Interviewer: The target is a metallo-beta-lactamase domain-containing protein, possibly just one domain of it: MRVESTADRQFGTNSYLVEDEDTRDAVIIDANLEPELIIDLVRKRGARVRAIVLTHTDVDHVAGLPGLLRELGPLPVAVHDAEREVLTESKPLRRQFPVQLPPIDTVDSLGREATFRAGSLQFEVLHTPGHSPGGVSLKIGNHIFTGDALFAGSIGRSDFHNSDAEALLEGIRSRLLPLPDETIVHSGHGPDTTIGRERKTNPFLT

The starting design is a 79-residue minibinder: DVLKRYFLKFDLIDVYSDFDDGYINEDEAREILKEIAKKYNISAKELKKIFKELYKGFDSESYDILVDILDELEEEEEQ

The two are predicted to dock like this:
């Protein structure tokens, strides 16, 4: 399995290309403001993108959806039910920012089942709300994609009207910190880390 | 620091959104912008530059008012 990331210049939001190297089946996780970066990567690798999966729907994680869908064709887009309306009704999760996100007719649900499958890729879906009501972390092998729940040396903000600081800490402690030390954390912003490192050194968790 | 810039930019988007929605007035927006500059240890000039880049090409009365506030804060720092 191969994991590659791109980050946009505006917010440093990570978009991930997760590829099964045997089948070339791939998933894009989050859609940052510069979708051309991950489109170029898809094309260079000959990846067979089967879905776009969103950890949550803050503007910097969904802004690239129109570009991805235009260039890669119609694709399933999956998000937790608590945040579906951001996509189906073009209702911003919060914040006003100059990004146009047209309604997406069909959005698949994350978190109703324990797993999400796209071609040969299968993720365990962990509900890690608190930064947003529908925040999820996606686990495959020894990799966890945490969106804006857990960062290298930090955690997500939880001071918005639809945030919950206690839920965020509980989700991290009950669902992420029990994972093996070697579990690679791919967050929404910043560098990779491991569960073991964050358990020992993250100032918000220690 | 990527995370610090991320948090600062969203603090600015929050000020814009709260002001444009009428949840805060100009005096409240001014005080919050001063608090943001202090929180991230940056000048009003730097804060204005970042705010203008975030909303580049955005045409709104709220944008113009917030830029005017940032101009005033920059002038106060230069005195």
């Amino acid at each position: 399995m191969r994991v590659e990331s791109t980050a946009d210049r505006q917010f440093g939001t990570n978009s991930y290309l997760v590829e099964d190297e045997d089948t070339r089946d791939a998933v894009i996780i989050d859609a940052n403001l510069e979708p051309e970066l991950i489109i170029d990567l898809v094309r260079k690798r000959g990846a067979r993108v089967r879905a776009i999966v969103l950890t949550h729907t803050d503007v910097d994680h969904v802004a690239g959806l129109p570009g991805l869908l235009r260039e890669l064709g119609p694709l399933p887009v999956a998000v937790h039910d608590a945040e579906r309306e951001v996509l189906t009704e073009s209702k911003p999760l919060r914040r006003q920012f100059p990004v146009q996100l047209p309604p997406i007719d069909t959005v698949d649900s994350l978190g109703r089942e324990a797993t999400f499958r796209a071609g040969s890729l299968q993720f365990e879906v962990l509900h890690t709300p608190g930064h947003s009501p529908g925040g999820v972390s996606l686990k495959i092998g020894n990799h966890i994609f945490t969106g804006d729940a857990l960062f290298a040396g930090s955690i997500g903000r939880s001071d918005f009207h639809n945030s919950d600081a206690e839920a965020l800490l509980e989700g991290i402690r009950s669902r992420l910190l029990p994972l093996p030390d070697e579990t690679i954390v791919h967050s929404g912003h910043g560098p990779d880390t491991t569960i073991g490192r964050e358990r020992k050194t993250n100032p918000f968790l220690t | 620091d990527v995370l610090k810039r991320y948090f600062l930019k969203f603090d600015l988007i929050d000020v814009y959104s709260d002001f444009d929605d009428g949840y805060i007035n100009e005096d409240e927006a001014r005080e919050i912008l001063k608090e943001i500059a202090k929180k991230y240890n940056i000048s009003a000039k730097e804060l204005k530059k970042i705010f203008k880049e975030l909303y580049k090409g955005f045409d709104s009365e709220s944008y113009d008012i917030l830029v005017d506030i940032l101009d005033e804060l920059e002038e106060e720092e230069e005195q």

How does it sit?

Designer: Structures and outcomes here are all computed, so every statement about binding is a prediction. The binder lays its first helix across several target loops. Its Leu3, Tyr6 and Phe7 meet the target around Phe151 and His189, while Phe10 and Ile13 rest against target Phe11 and Arg95. Binder Asp11 and Asp14 form salt bridges with target arginines. From the third helix and following loop, Leu54, Tyr55 and Phe58 cover the area around target Phe97 and Pro98.

Interviewer: What happens with binder Tyr16 to Leu?

Designer: The predicted effect is neutral. In the first helix, Tyr16 lies against target Gln96, whereas leucine finds no lasting contact. That interaction seems to contribute little, and the starting design remains the incumbent, the best so far.

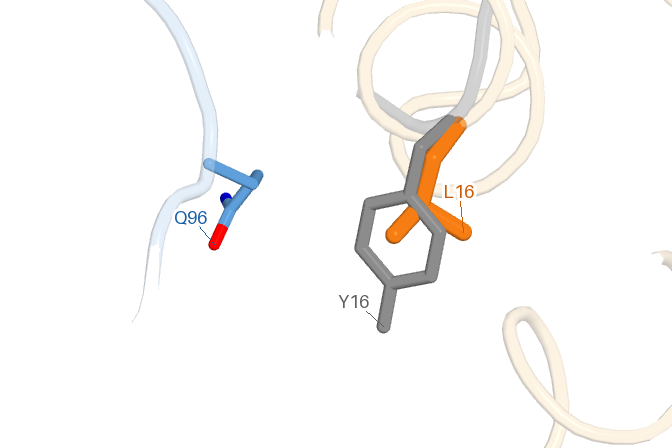
Binder Tyr16 to Leu beside target Gln96, with the old side chain gray, the new one orange and target residues blue. Dashes in these pictures mark polar contacts in a single prediction; the text counts only contacts that most of the models share.

Interviewer: And Tyr16 to Phe?

Designer: The modelled interface is about as good as before. Phenylalanine keeps the ring against target Gln96, so the hydroxyl looks dispensable. With nothing gained, tyrosine stays.

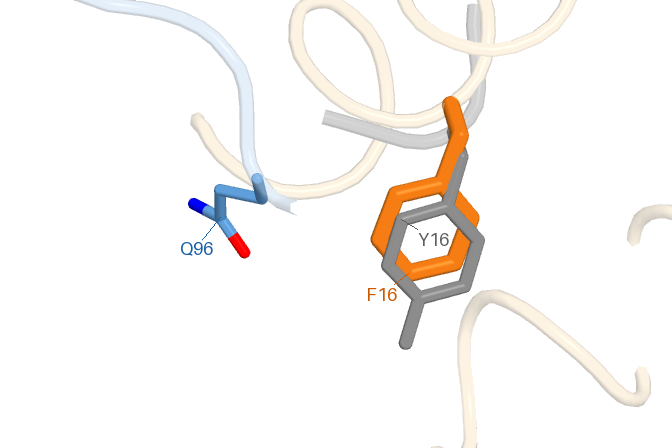
Binder Tyr16 to Phe, with target Gln96.

Interviewer: What about Phe7 to Pro?

Designer: That candidate is a far poorer predicted binder. Phe7 packs against target Phe151 and Arg157, but with proline there is no reliable placement of the binder. Proline removes the ring and cannot donate a backbone hydrogen bond, so it probably disturbs the first helix too.

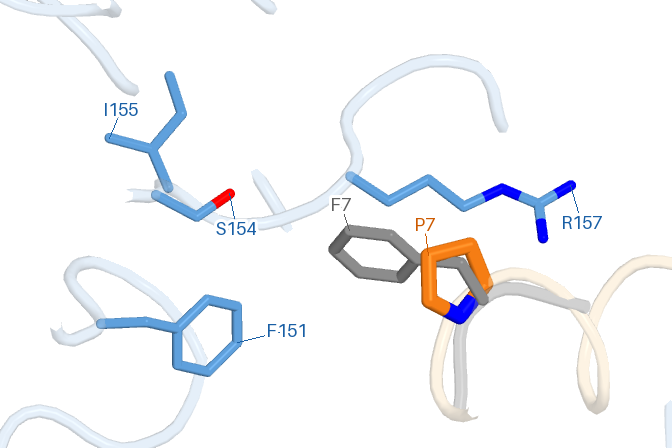
Binder Phe7 to Pro, with target Phe151, Ser154, Ile155 and Arg157.

Interviewer: How does Tyr6 to Pro fare?

Designer: The modelled interface deteriorates sharply. Tyr6, in the same helix, leans on target His189 and hydrogen-bonds to target Asp148. The variant's position is uncertain, but a distorted helix and lost packing are plausible causes.

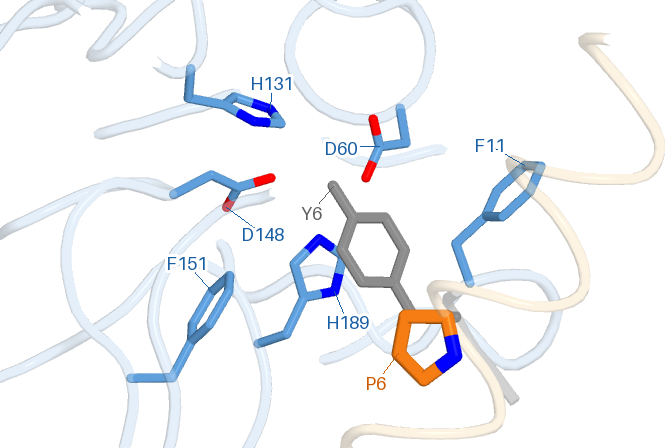
Binder Tyr6 to Pro, laid onto the earlier pose, near target Phe11, Asp148 and His189.

Interviewer: And Tyr6 to Arg?

Designer: It is predicted to be deleterious, though less so than proline. The binder again has no dependable placement. Arginine suits helices and might be expected to pair with target Asp148, so I infer that the space beside target His189 prefers a nonpolar surface to a charge. The incumbent stands.

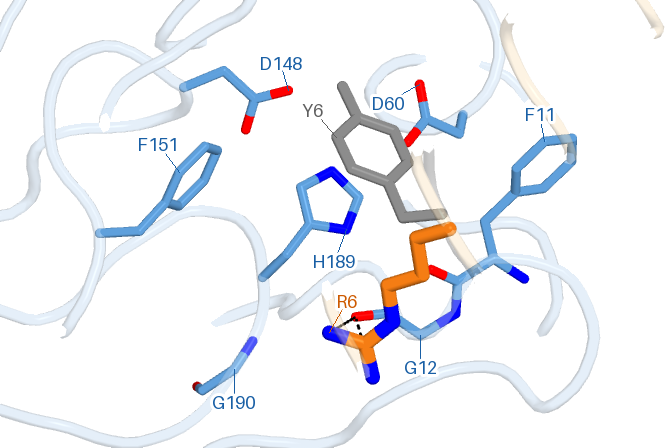
Binder Tyr6 to Arg, with target Asp60, Asp148, Phe151 and His189.

Interviewer: What does Ile13 to Val do?

Designer: The modelled interaction is essentially unchanged. Midway along the first helix, valine touches target Phe11, Arg95 and Phe97 just as isoleucine does. A slightly smaller hydrophobic group apparently suffices, but isoleucine is retained.

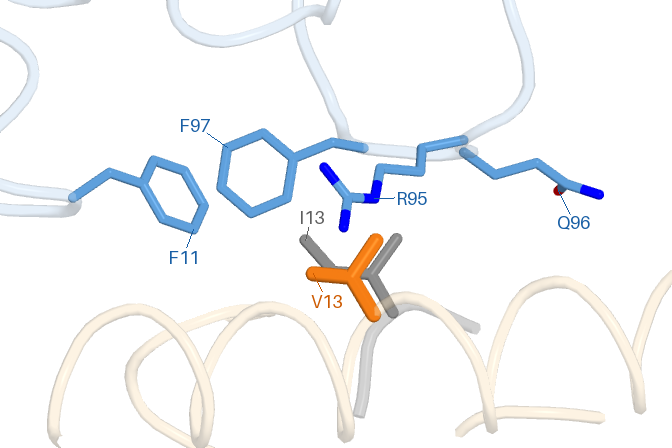
Binder Ile13 to Val, with target Phe11, Arg95, Gln96 and Phe97.

Interviewer: What about binder Phe10 to Thr together with Ser17 to Thr?

Designer: The modelled interface improves, and this candidate becomes the incumbent. Both sit in the first helix. Thr10 gives up the ring's contacts with target Phe11 and Asp60, stays against Arg95 and adds a hydrogen bond to Arg157. Thr17, like serine, touches target Arg95 and bonds to the backbone of Gln96, though it no longer packs against Gln96. Elsewhere, binder Val2 reaches target Gly190, and binder Asp14 comes near the like-charged target Asp159. A small polar residue may suit these charged surroundings better than a ring, but neither substitution can be credited alone.

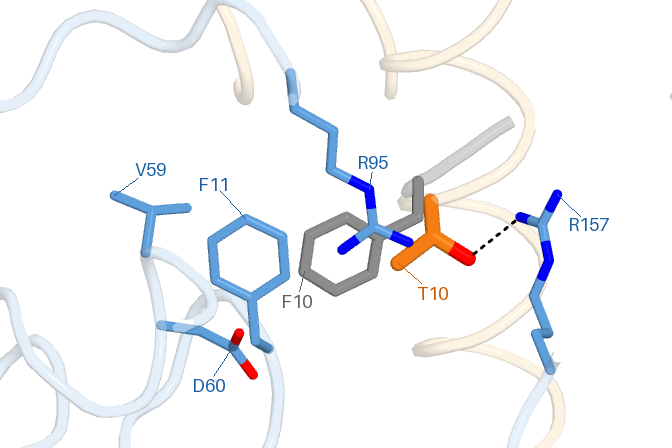
Binder Phe10 to Thr, with target Phe11, Asp60, Arg95 and Arg157.

Interviewer: How about Asp20 to Ala?

Designer: The predicted effect is positive, so alanine joins the two threonines. Late in the first helix, Asp20 hydrogen-bonds to target Gln96, which alanine only grazes. The contacts don't explain the gain. Alanine may steady the helix or ease repulsion among the binder's many acidic residues.

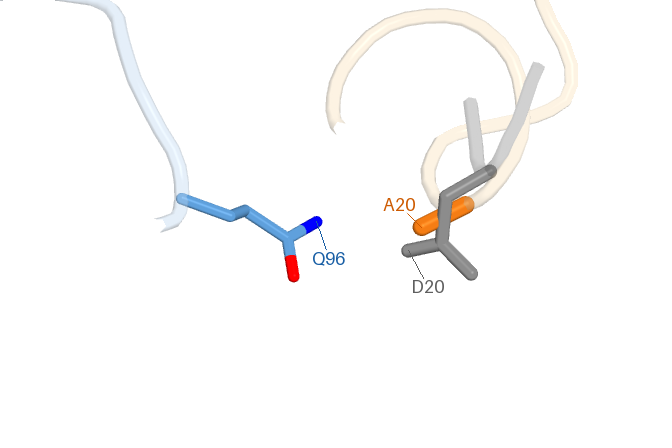
Binder Asp20 to Ala, with target Gln96.

Interviewer: And Leu3 to Gln?

Designer: The modelled interaction gets much weaker. Near the start of the helix, Leu3 nestles against target Phe151 and His189. Glutamine merely brushes those rings and their neighbours. This patch seems to need a hydrophobic partner, and leucine stays.

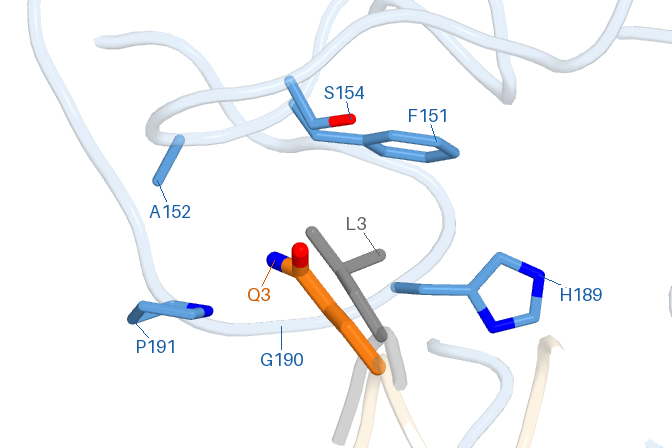
Binder Leu3 to Gln, with target Phe151, Ser154, His189 and Gly190.

Interviewer: What comes of Asp21 to Glu with Leu54 to Lys?

Designer: The pair is predicted to be strongly deleterious. In the incumbent, Asp21 of the first helix hydrogen-bonds to target Gln96, and Leu54 of the third packs against target Gln10, Phe11 and Phe97. The variant has no trustworthy binding position. I suspect the charge introduced beside two aromatic rings, although the longer acid could also contribute.

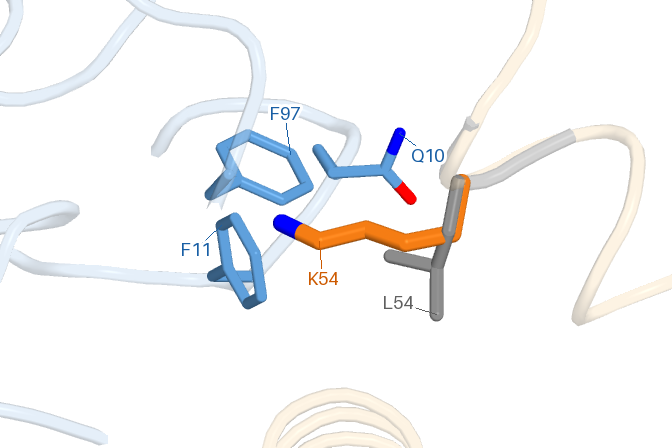
Binder Leu54 to Lys, laid onto the earlier pose, with target Gln10, Phe11 and Phe97.

Interviewer: And Tyr6 to Ile with Ile13 to Phe?

Designer: This is a much poorer predicted binder. Both original residues touch target Phe11 in the incumbent, with Tyr6 also meeting His189 and Asp148, and Ile13 meeting Arg95 and Phe97. The variant cannot be placed with confidence. Isoleucine's branch next to the backbone may fit badly, or phenylalanine may crowd the site; the pair doesn't tell us which.

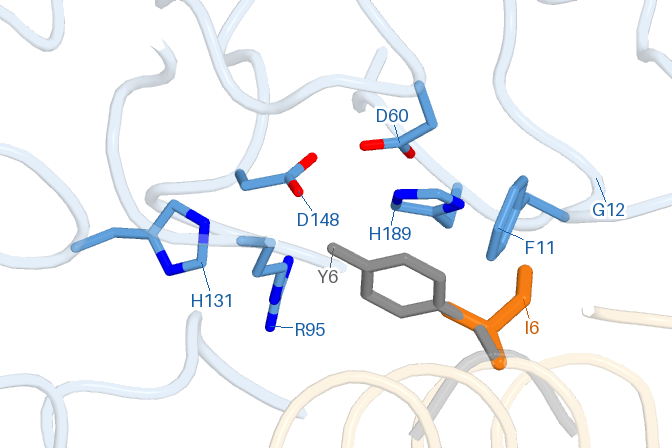
Binder Tyr6 to Ile, laid onto the earlier pose, near target Phe11, Asp148 and His189.

Interviewer: What about Ile13 to Pro?

Designer: The predicted effect is strongly negative, and the incumbent holds. Isoleucine's packing against target Phe11, Arg95 and Phe97 gives way to an uncertain arrangement. Since valine is tolerated, I suspect a kink in the helix more than the smaller size.

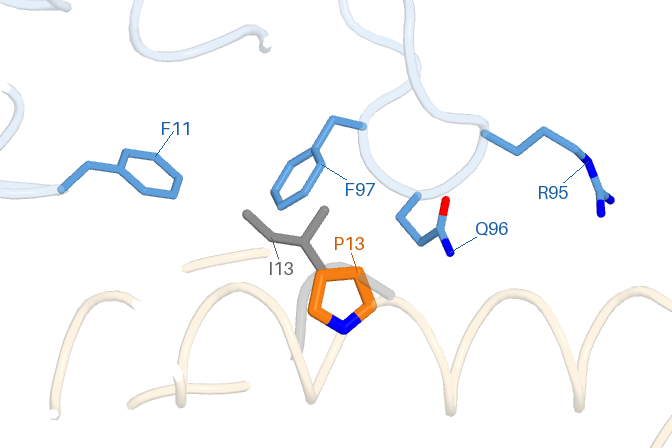
Binder Ile13 to Pro, with target Phe11, Arg95, Gln96 and Phe97.

Interviewer: How does binder Lys9 to Gln compare?

Designer: It is predicted to be neutral. From the first helix, glutamine preserves the hydrogen bonds to target Gln10, including its backbone, and the contact with target Phe11. Packing against Gln10 is lost, while binder Asp14 picks up target Phe160. The positive charge seems unnecessary, though lysine remains.

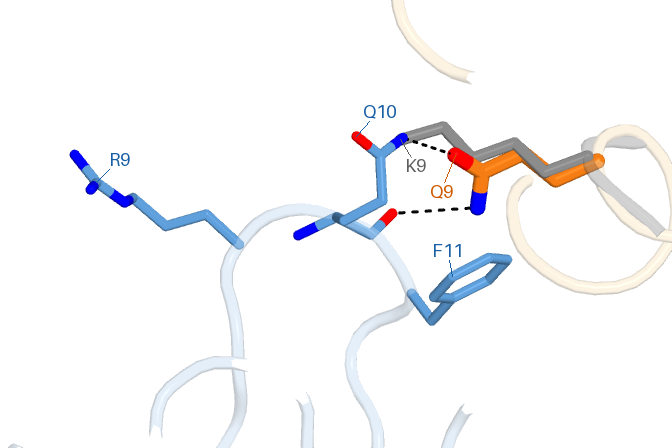
Binder Lys9 to Gln, with target Arg9, Gln10 and Phe11.

Interviewer: And Tyr6 to Leu?

Designer: The modelled interaction gets stronger, making this the new incumbent. Leucine still packs against target Phe11 and His189, without the hydrogen bond to Asp148. Its neighbours adjust: binder Phe7 leaves target Phe151 and gains a backbone hydrogen bond to Arg157, while binder Thr10 trades target Arg95 and Arg157 for Phe160. A compact, helix-friendly hydrophobic residue may let the helix settle better, which would also fit the results with proline and arginine.

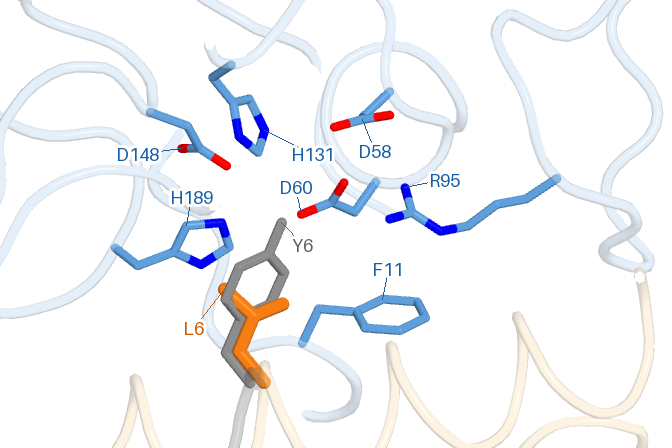
Binder Tyr6 to Leu, with target Phe11, Asp148 and His189.

Interviewer: What does Glu77 to Gln do?

Designer: The modelled interface neither improves nor deteriorates appreciably. This position is in the fourth helix, where neither residue holds a contact with the target, so the charge probably matters little. Glutamate stays.

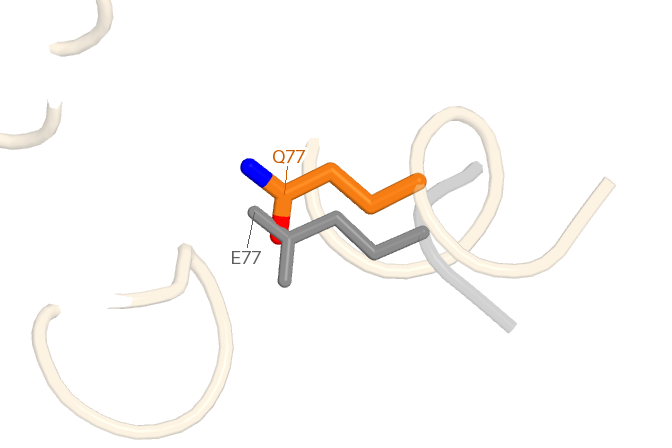
Binder Glu77 to Gln, with no target residue close enough to draw.

Interviewer: And Ile42 to Val?

Designer: Its predicted effect is negligible, and it isn't adopted. Neither side chain engages the target from this binder loop, and the fold presumably tolerates the trim.

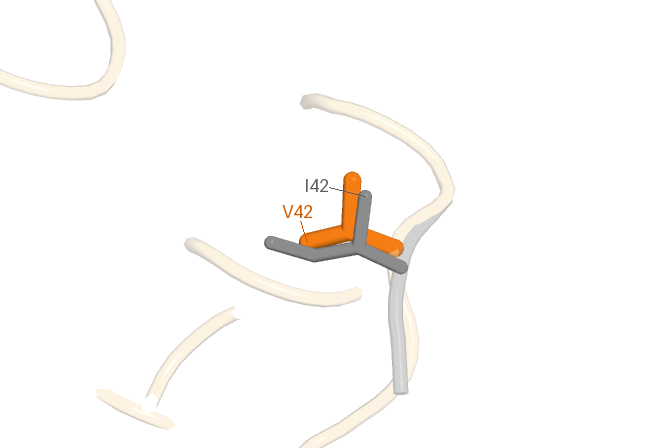
Binder Ile42 to Val, with no target residue near enough to show.

Interviewer: Which design is best overall?

Designer: The one carrying Tyr6 to Leu, Phe10 to Thr, Ser17 to Thr and Asp20 to Ala. It is a far better predicted binder than the start, with a confidently modelled interface.

Its sequence is: DVLKRLFLKTDLIDVYTDFADGYINEDEAREILKEIAKKYNISAKELKKIFKELYKGFDSESYDILVDILDELEEEEEQ

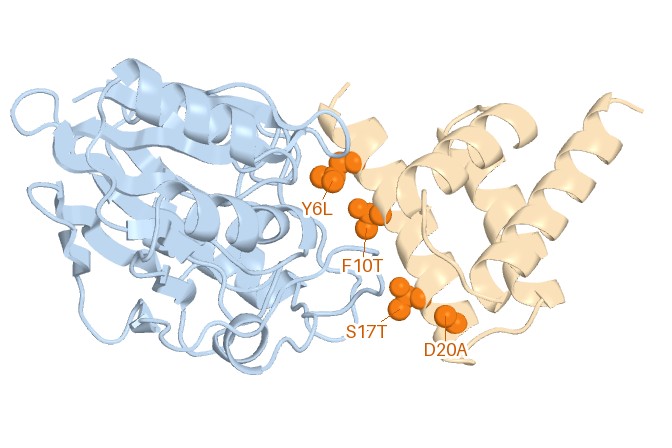
The whole final complex, with the target pale blue, the binder pale orange and side chains that differ from the start as orange spheres.

Interviewer: What does this target want from a binder?

Designer: The predictions favor an unbroken first helix presenting hydrophobic side chains: Leu3 against target Phe151, Leu6 against target Phe11 and His189, and isoleucine or valine at 13 between target Phe11 and Phe97. Binder Phe7 against target Arg157 and Leu54 beside the target's aromatic rings also look worth keeping, though the evidence is less direct.

Around that core, they favor threonines at binder positions 10 and 17, supported only as a pair, alanine at 20, and a hydrogen-bonding lysine or glutamine at 9. The best model retains salt bridges from binder Asp11 to target Arg157 and from Asp14 to target Arg95, but neither acid is varied. Binder positions 16, 42 and 77 tolerate the substitutions tried.

The predictions argue against proline in the binding helix, glutamine at 3, arginine at 6 and, more tentatively, lysine at 54. They also show that a hydrogen bond need not be worth preserving, since the modelled interface improves when those of binder Tyr6 and Asp20 are given up.